Mutating a minibinder against a SnoaL-like protein

A phenylalanine on a target helix offers its ring to several binder side chains at once. The target is a SnoaL-like domain-containing protein from Gammaproteobacteria, and the binder has 68 residues. Every structure and effect here is predicted, and none is measured.

Target sequence: MNSPSQTQDETRIRQLTETFEKATVRKDLDTIMAQYAADVRAFDAVGPLQFKGADAYRQHWQNCFDFCQGEGYFEISELEVNVSGDLAYSHFLSHCGGTDEKGDMQSGWMRGSRCWRRQDGDWKVVHEHFSMPFDMASGQVNFGIEPEPRAGIAS

Starting binder: GLGLPQGPLVFLMIYQKMVAKAKKGEITLDDARERFQRFNKRNAKKLSEEQKREVVDEAMEAVREALQ

Predicted structure:
């Protein structure tokens, strides 16, 4: 059974996640970076093996936005949040889309996880991990993988 | 170089497609280069022409390595 403070903390992390989702869509780098601890450790789906610290990760986000000036979207779904004291974790699916060389929208599904630490009365991301599955036979990312429908919940 | 998450999700799609087609003999390396250049024209407008060339050169090096 969750305490009222755990329920409030979960609600806050869900709000921060929505803020992150919207900031990503509008390419609001300052809002995105405000959520990270200075010592964040990040594992993105592409690029270097890891990013150590908010300054390096900011540059990575900027590089990404420099390559998505066309129409795009970023949507988070299946968000689950678990809080224990001053630590929390969350995981989700994200649907990302962007404009290709022909001007057509292309999209794919990623999964993400965030580890949070309470700092100065609010929550900061101390670890973030995005990934995409790859096909073992080809060694390539399989952009055709989609989440299962949530239909079938009769109750 | 090519530190590319999300906006580059589409770039990765183009890269994988170009490697696959080149391995099958369906396109030339010049064709692949042209597609990366078109992507940059649409999506990387804030980069200088020199930065755009560097990015395309790095992508083409990665394509060549994948074909070895």
């Amino acid at each position: 059974m969750n305490s009222p403070s755990q329920t409030q903390d979960e609600t806050r992390i869900r709000q921060l996640t929505e803020t992150f989702e919207k900031a990503t869509v509008r390419k609001d780098l300052d809002t995105i970076m405000a959520q990270y601890a200075a010592d964040v450790r990040a594992f993105d789906a592409v690029g270097p093996l890891q990013f150590k610290g908010a300054d390096a990760y900011r540059q990575h986000w900027q590089n990404c936005f420099d390559f998505c000036q066309g129409e795009g979207y970023f949507e988070i779904s299946e968000l689950e949040v678990n809080v224990s004291g001053d630590l929390a974790y969350s995981h989700f699916l994200s649907h990302c889309g962007g404009t290709d060389e022909k001007g057509d929208m292309q999209s794919g599904w990623m999964r993400g996880s965030r580890c949070w630490r309470r700092q100065d009365g609010d929550w900061k991301v101390v670890h973030e991990h995005f990934s995409m599955p790859f096909d073992m036979a080809s060694g390539q990312v399989n952009f055709g993988i989609e989440p299962e429908p949530r239909a079938g919940i009769a109750s | 170089g090519l530190g590319l998450p999300q906006g580059p999700l589409v770039f990765l799609m183009i890269y994988q497609k170009m490697v696959a087609k080149a391995k099958k003999g369906e396109i030339t390396l010049d064709d692949a280069r042209e597609r990366f250049q078109r992507f940059n024209k649409r999506n990387a407008k804030k980069l200088s022409e020199e930065q755009k060339r560097e990015v395309v050169d790095e992508a083409m090096e990665a394509v060549r390595e994948a074909l070895q």

That ring is target F67, initially surrounded by binder P8, F39, A44, L47 and V55. The binder's first helix also lies across target strands and reaches target V141 and F143. Each step mutates the parent sequence, meaning the best design so far.

With A44S, predicted binding drops. The binder's loop alanine rests against target F67, whereas serine hydrogen-bonds to that residue's backbone. The new bond may not repay the cost of taking a hydroxyl out of water beside an aromatic ring.

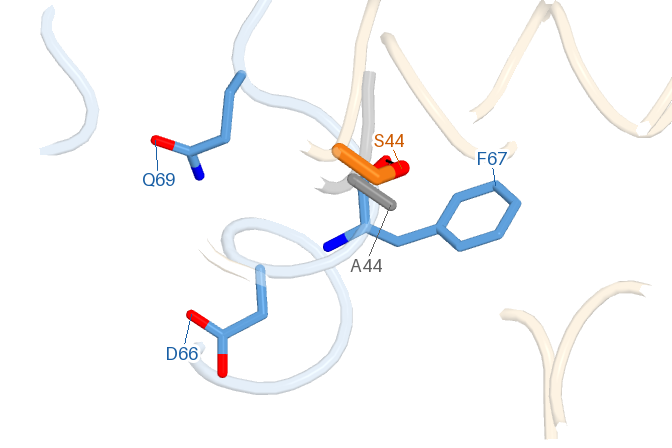
A44S beside target D66, F67 and Q69, with the old side chain gray, the new one orange and target residues blue. These views use one predicted model apiece and draw its polar contacts as dashes; the description keeps to bonds found in a majority of the models.

The next step combines P8I, L12Q, I14E and F39N, and predicted affinity sinks far below that of the parent sequence. The model cannot place this binder reliably. In the parent, binder P8 and F39 touch target F67, L12 covers target V141 and F143, and I14 meets target E101. Making nonpolar contacts polar and putting an acid beside E101 could each hurt.

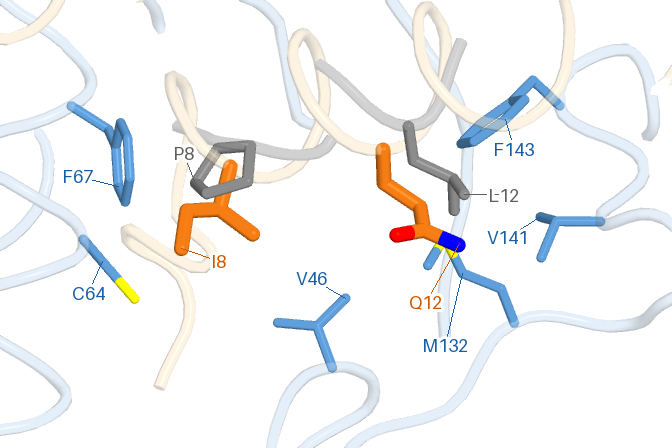
P8I and L12Q near target C64, F67, V141 and F143.

According to the model, L4A, Q16K, R35G and N43W together greatly decrease binding, again leaving the pose uncertain. Binder L4 only grazes the target, but Q16 bonds to the backbone of target V141, R35 forms a salt bridge with target E101, and N43 bonds to the backbone of target C68, Q69, G70 and T99. Glycine cannot make that bridge, and tryptophan probably fits poorly in asparagine's place.

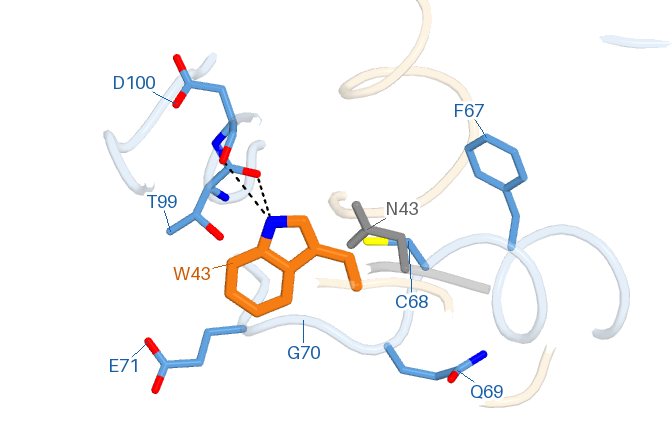
N43W among target F67, C68, Q69, G70 and T99.

The variant with L4P, Q6G, R38L and N40L is predicted to be the stronger binder, and becomes the parent sequence. All four original residues make only glancing contact. Now binder P4 sits against target W61 and F65, G6 forms a backbone hydrogen bond with target G97, and L40 leans on target F67, while L38 stays marginal. Nonpolar cover for the aromatic rings and a close backbone approach are both plausible contributors.

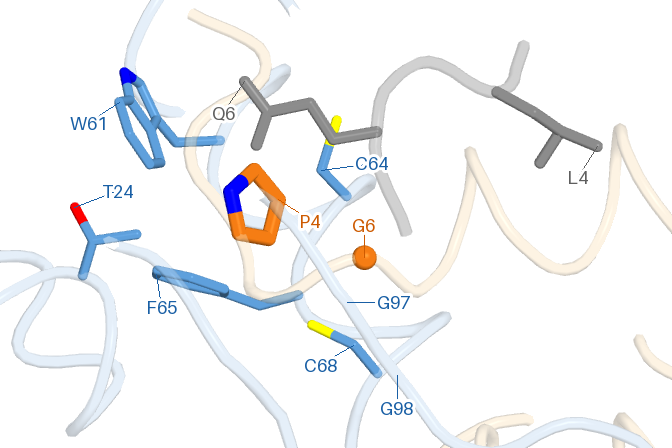
L4P and Q6G near target W61, F65 and G97, with the old binder laid onto the new pose.

Under F11Y and F39M, modelled binding is worse. Binder residue 11, on the first helix, touches target F67 either way. On the second helix, F39 lies against target D100 and E101, but methionine only brushes F67 and E101. Losing the broad ring may be the cost, though the added hydroxyl could also matter.

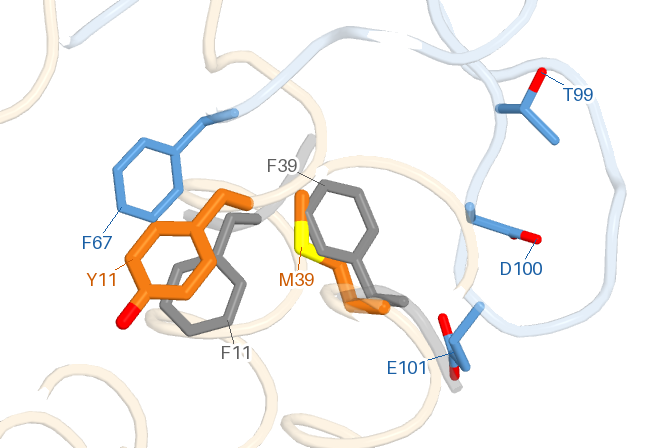
F39M and F11Y near target F67, D100 and E101.

Following G1R, L12R, Q16Y and K46V, predicted binding is much reduced. Binder R12 keeps target F143 but gives up V141, placing a charge on a nonpolar patch that probably suits leucine better. Binder Y16 retains the bond to target V141 and adds F143, residue 46 adds target D66 to Q69, and residue 1 remains loosely engaged. Added contacts do not guarantee a better design.

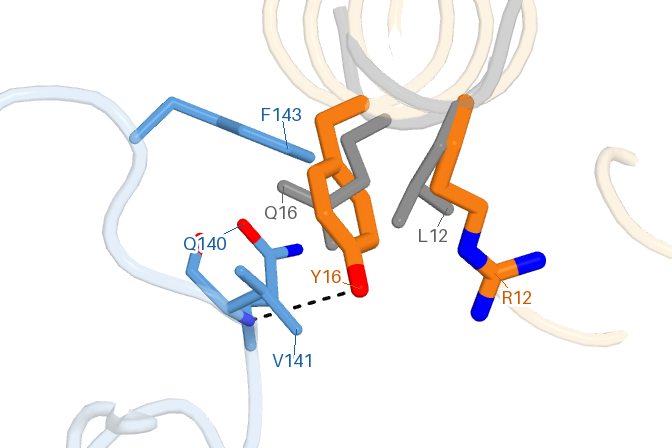
Q16Y and L12R beside target Q140, V141 and F143.

Given L2G, A22L, R42I and A62L, computed binding rises, and all four are carried forward. Glycine actually surrenders the contacts of binder L2 with target D44, V46 and M110, while binder L9 gains M110. Binder residue 42 moves from target G103 to T99 and E101, whose side-chain carbons may suit isoleucine. Binder residues 22 and 62 make no lasting target contact, so any benefit there might come from favoring the fold.

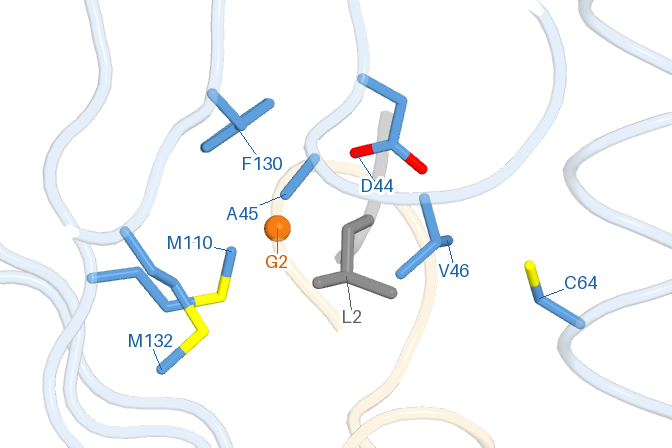
L2G near target D44, V46, M110 and F130.

With Q16K alone, predicted affinity falls below that of the parent sequence. Binder Q16 lies against target Q140 and bonds to the backbone of V141. Lysine bonds to Q140 instead, and binder L12 also loses hold of V141. The backbone bond may help seat this part of the first helix.

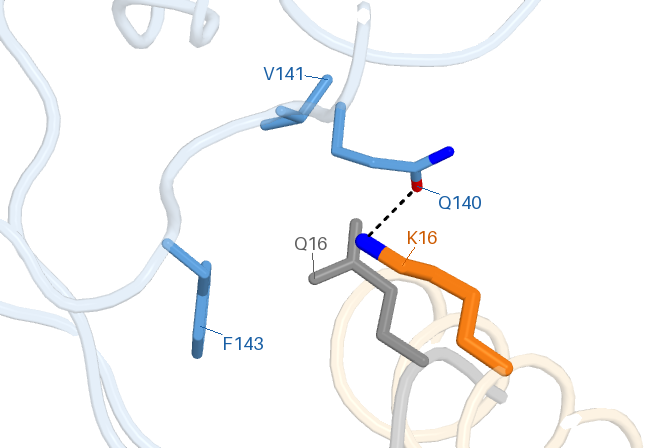
Q16K beside target Q140, V141 and F143.

In the model, N43Q with A44F sharply decreases binding, and no dependable pose emerges. Binder N43, at the end of the second helix, is hydrogen-bonded to the backbone of target C68 through G70 and T99, while A44 skims target D66 and Q69. Glutamine keeps the amide but extends its reach, and phenylalanine adds bulk next door, so either could spoil a close fit.

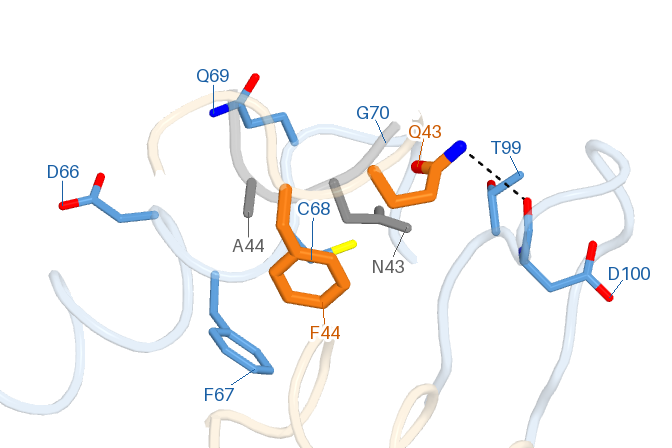
N43Q and A44F near target D66, F67, Q69, G70 and T99.

The variant carrying L12M, M13L, R35H and F39R is expected to be a far weaker binder, with no trustworthy placement. In the parent, binder L12 and M13 share target F143, R35 pairs with target E101, and F39 lies along target D100 and E101. Mostly neutral histidine probably cannot sustain the salt bridge, and arginine at 39 brings no rescue despite the nearby acids.

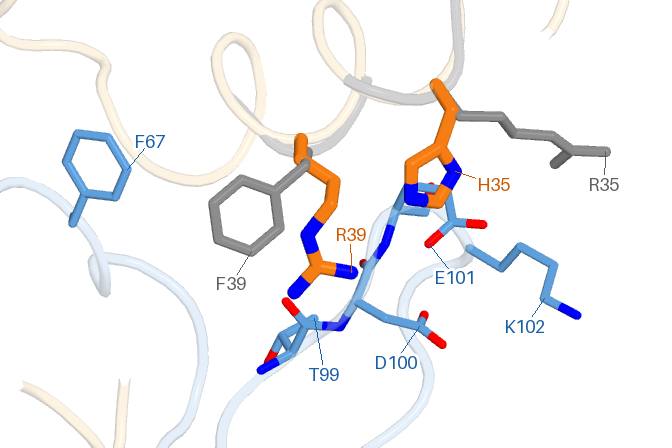
F39R and R35H near target D100, E101 and K102, with the variant laid onto the earlier design's pose.

Under Q16N and L38M, predicted binding is far worse. Binder N16 still touches target Q140 and bonds to V141, now reaching F143 too, and residue 38 still meets target E101. Binder I14 and F39 lose E101, which hints at a shifted fit, but the contacts do not explain so large a fall.

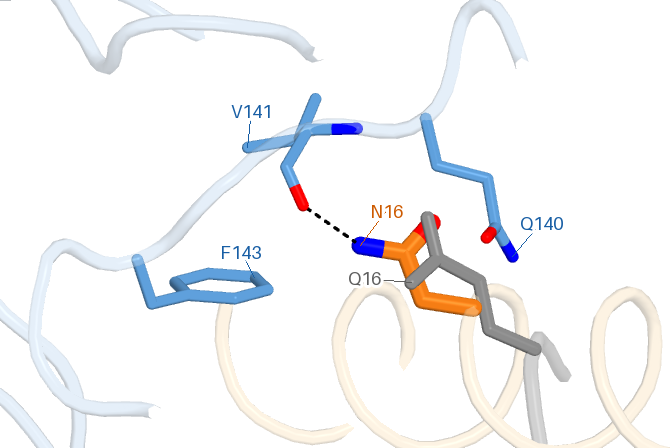
Q16N beside target Q140, V141 and F143.

After G3L, F11L, L38V and I42E, modelled binding is greatly reduced. Binder L3 reaches target V46 and M110, where glycine was only loosely engaged. Binder L11 gains target F67, and V38 keeps target E101. But binder E42 abandons isoleucine's contacts with target T99 and E101, possibly repelled by the latter's charge.

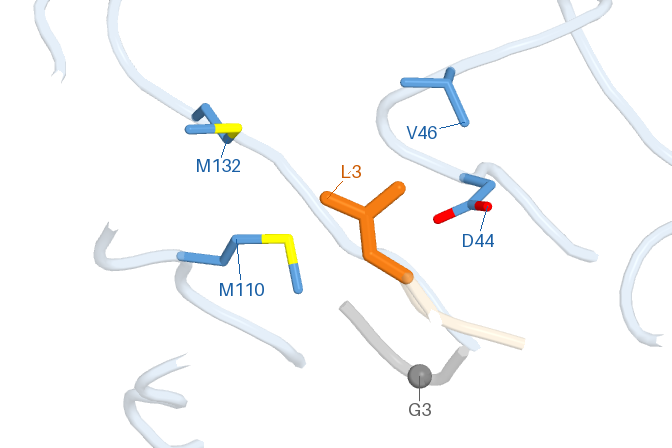
G3L near target D44, V46, M110 and M132, with the old binder laid onto the new pose.

Given M18V, predicted binding rises, and the mutation is kept. Neither side chain at this first-helix position touches the target consistently, so the contacts offer no explanation. An effect on the binder's own packing is possible.

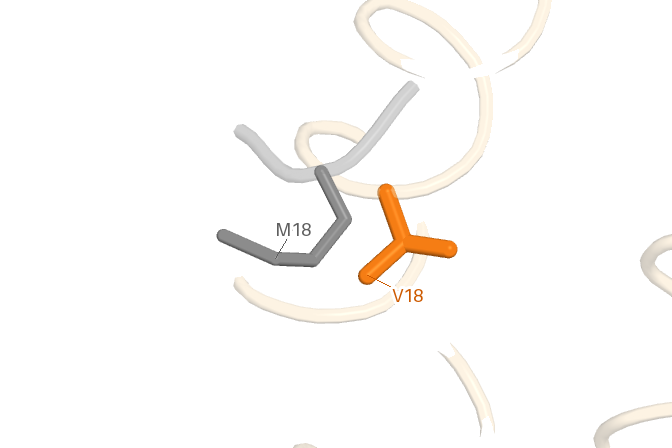
M18V, with no target residue close enough to be drawn.

With P4L and L9M, computed affinity climbs above that of the parent sequence, and both are kept. Binder residue 4, leucine again, leaves target W61 and C64 for V46, M110 and M132. Binder residue 9 leaves those two methionines and stretches over target C96, G97, S107, G108 and F143. The mutations may cooperate, with leucine occupying the nonpolar patch as flexible methionine lies across glycine-rich strands. Binder G1 also gains hydrogen bonds to target D44 and H60.

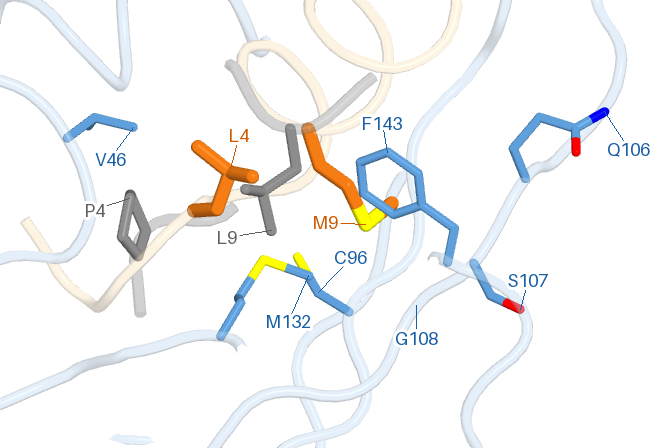
L9M and P4L near target V46, C96, G108, M132 and F143.

According to the model, K17P, F39V, L40M and K45E greatly decrease binding and leave the pose unresolved. In the parent, binder K17 and F39 touch the target only lightly, L40 rests on target F67, and K45 on target Q69. Proline inside the first helix is a likely culprit, since it breaks helical hydrogen bonding, but nothing isolates it.

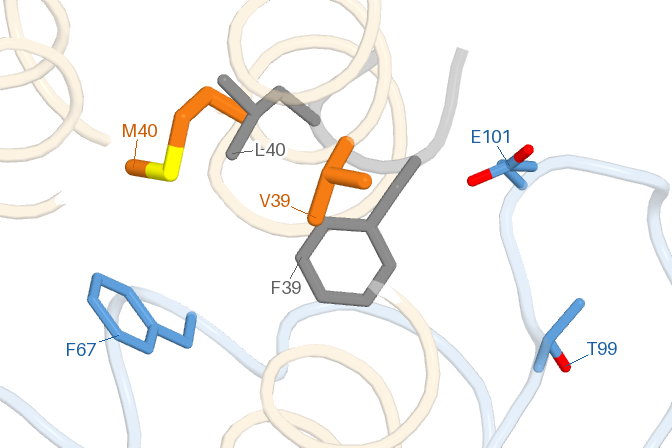
F39V and L40M near target F67, T99 and E101.

The variant with G2L and I42R, which restores two starting residues, is predicted to be a much weaker binder. Binder L2, unlike the lightly touching glycine, settles on target A45, V46 and M110, while L4 loses V46 and G1 loses its hydrogen bonds. The two leucines may compete for one patch. Binder R42 bonds to the backbone of target E101 but gives up isoleucine's contact with T99 and backbone bond with G70.

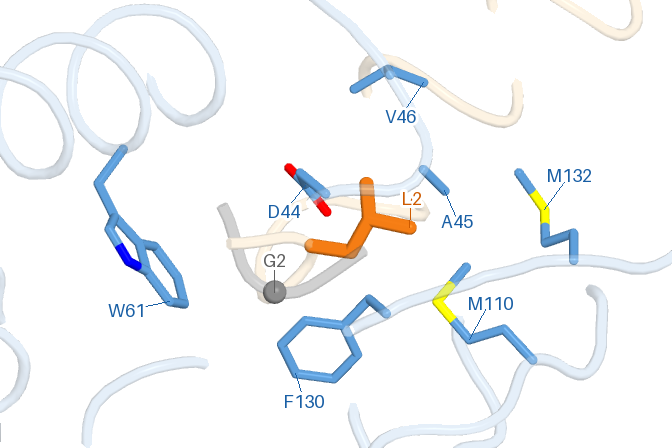
G2L near target D44, A45, V46 and M110.

The best design comes from the P4L and L9M step. It has a confidently modelled interface and is predicted to bind far better than the start, carrying L2G, Q6G, L9M, M18V, A22L, R38L, N40L, R42I and A62L.

Final binder: GGGLPGGPMVFLMIYQKVVAKLKKGEITLDDARERFQLFLKINAKKLSEEQKREVVDEAMELVREALQ

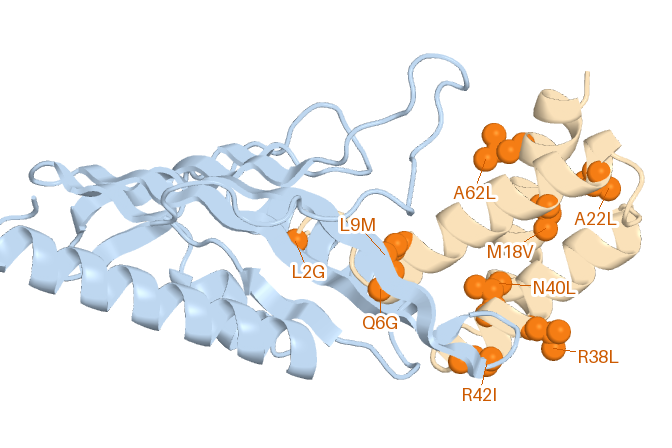
The final complex, with the target pale blue, the binder pale orange and side chains that differ from the start as orange spheres.

The predictions favor nonpolar side chains around target F67, supplied by binder P8, L40, A44, L47 and V55. They favor binder L4 on target V46, M110 and M132, with glycines before it, M9 across the strands, and L12 and M13 against target F143. Near target E101, they favor binder R35 for charge pairing and I14, L38 and I42 for packing. Binder Q16 and N43 provide amides that reach the target backbone. Most of these preferences are inferred from grouped mutations or retained contacts, and only valine at binder position 18 improves the prediction alone. Serine at 44 and lysine at 16 are each disfavored alone. Less certainly, the predictions argue against polar residues at binder position 12, acids near target E101, replacing F39, enlarging residues 1 to 3 or 43, and proline within the first helix at 17.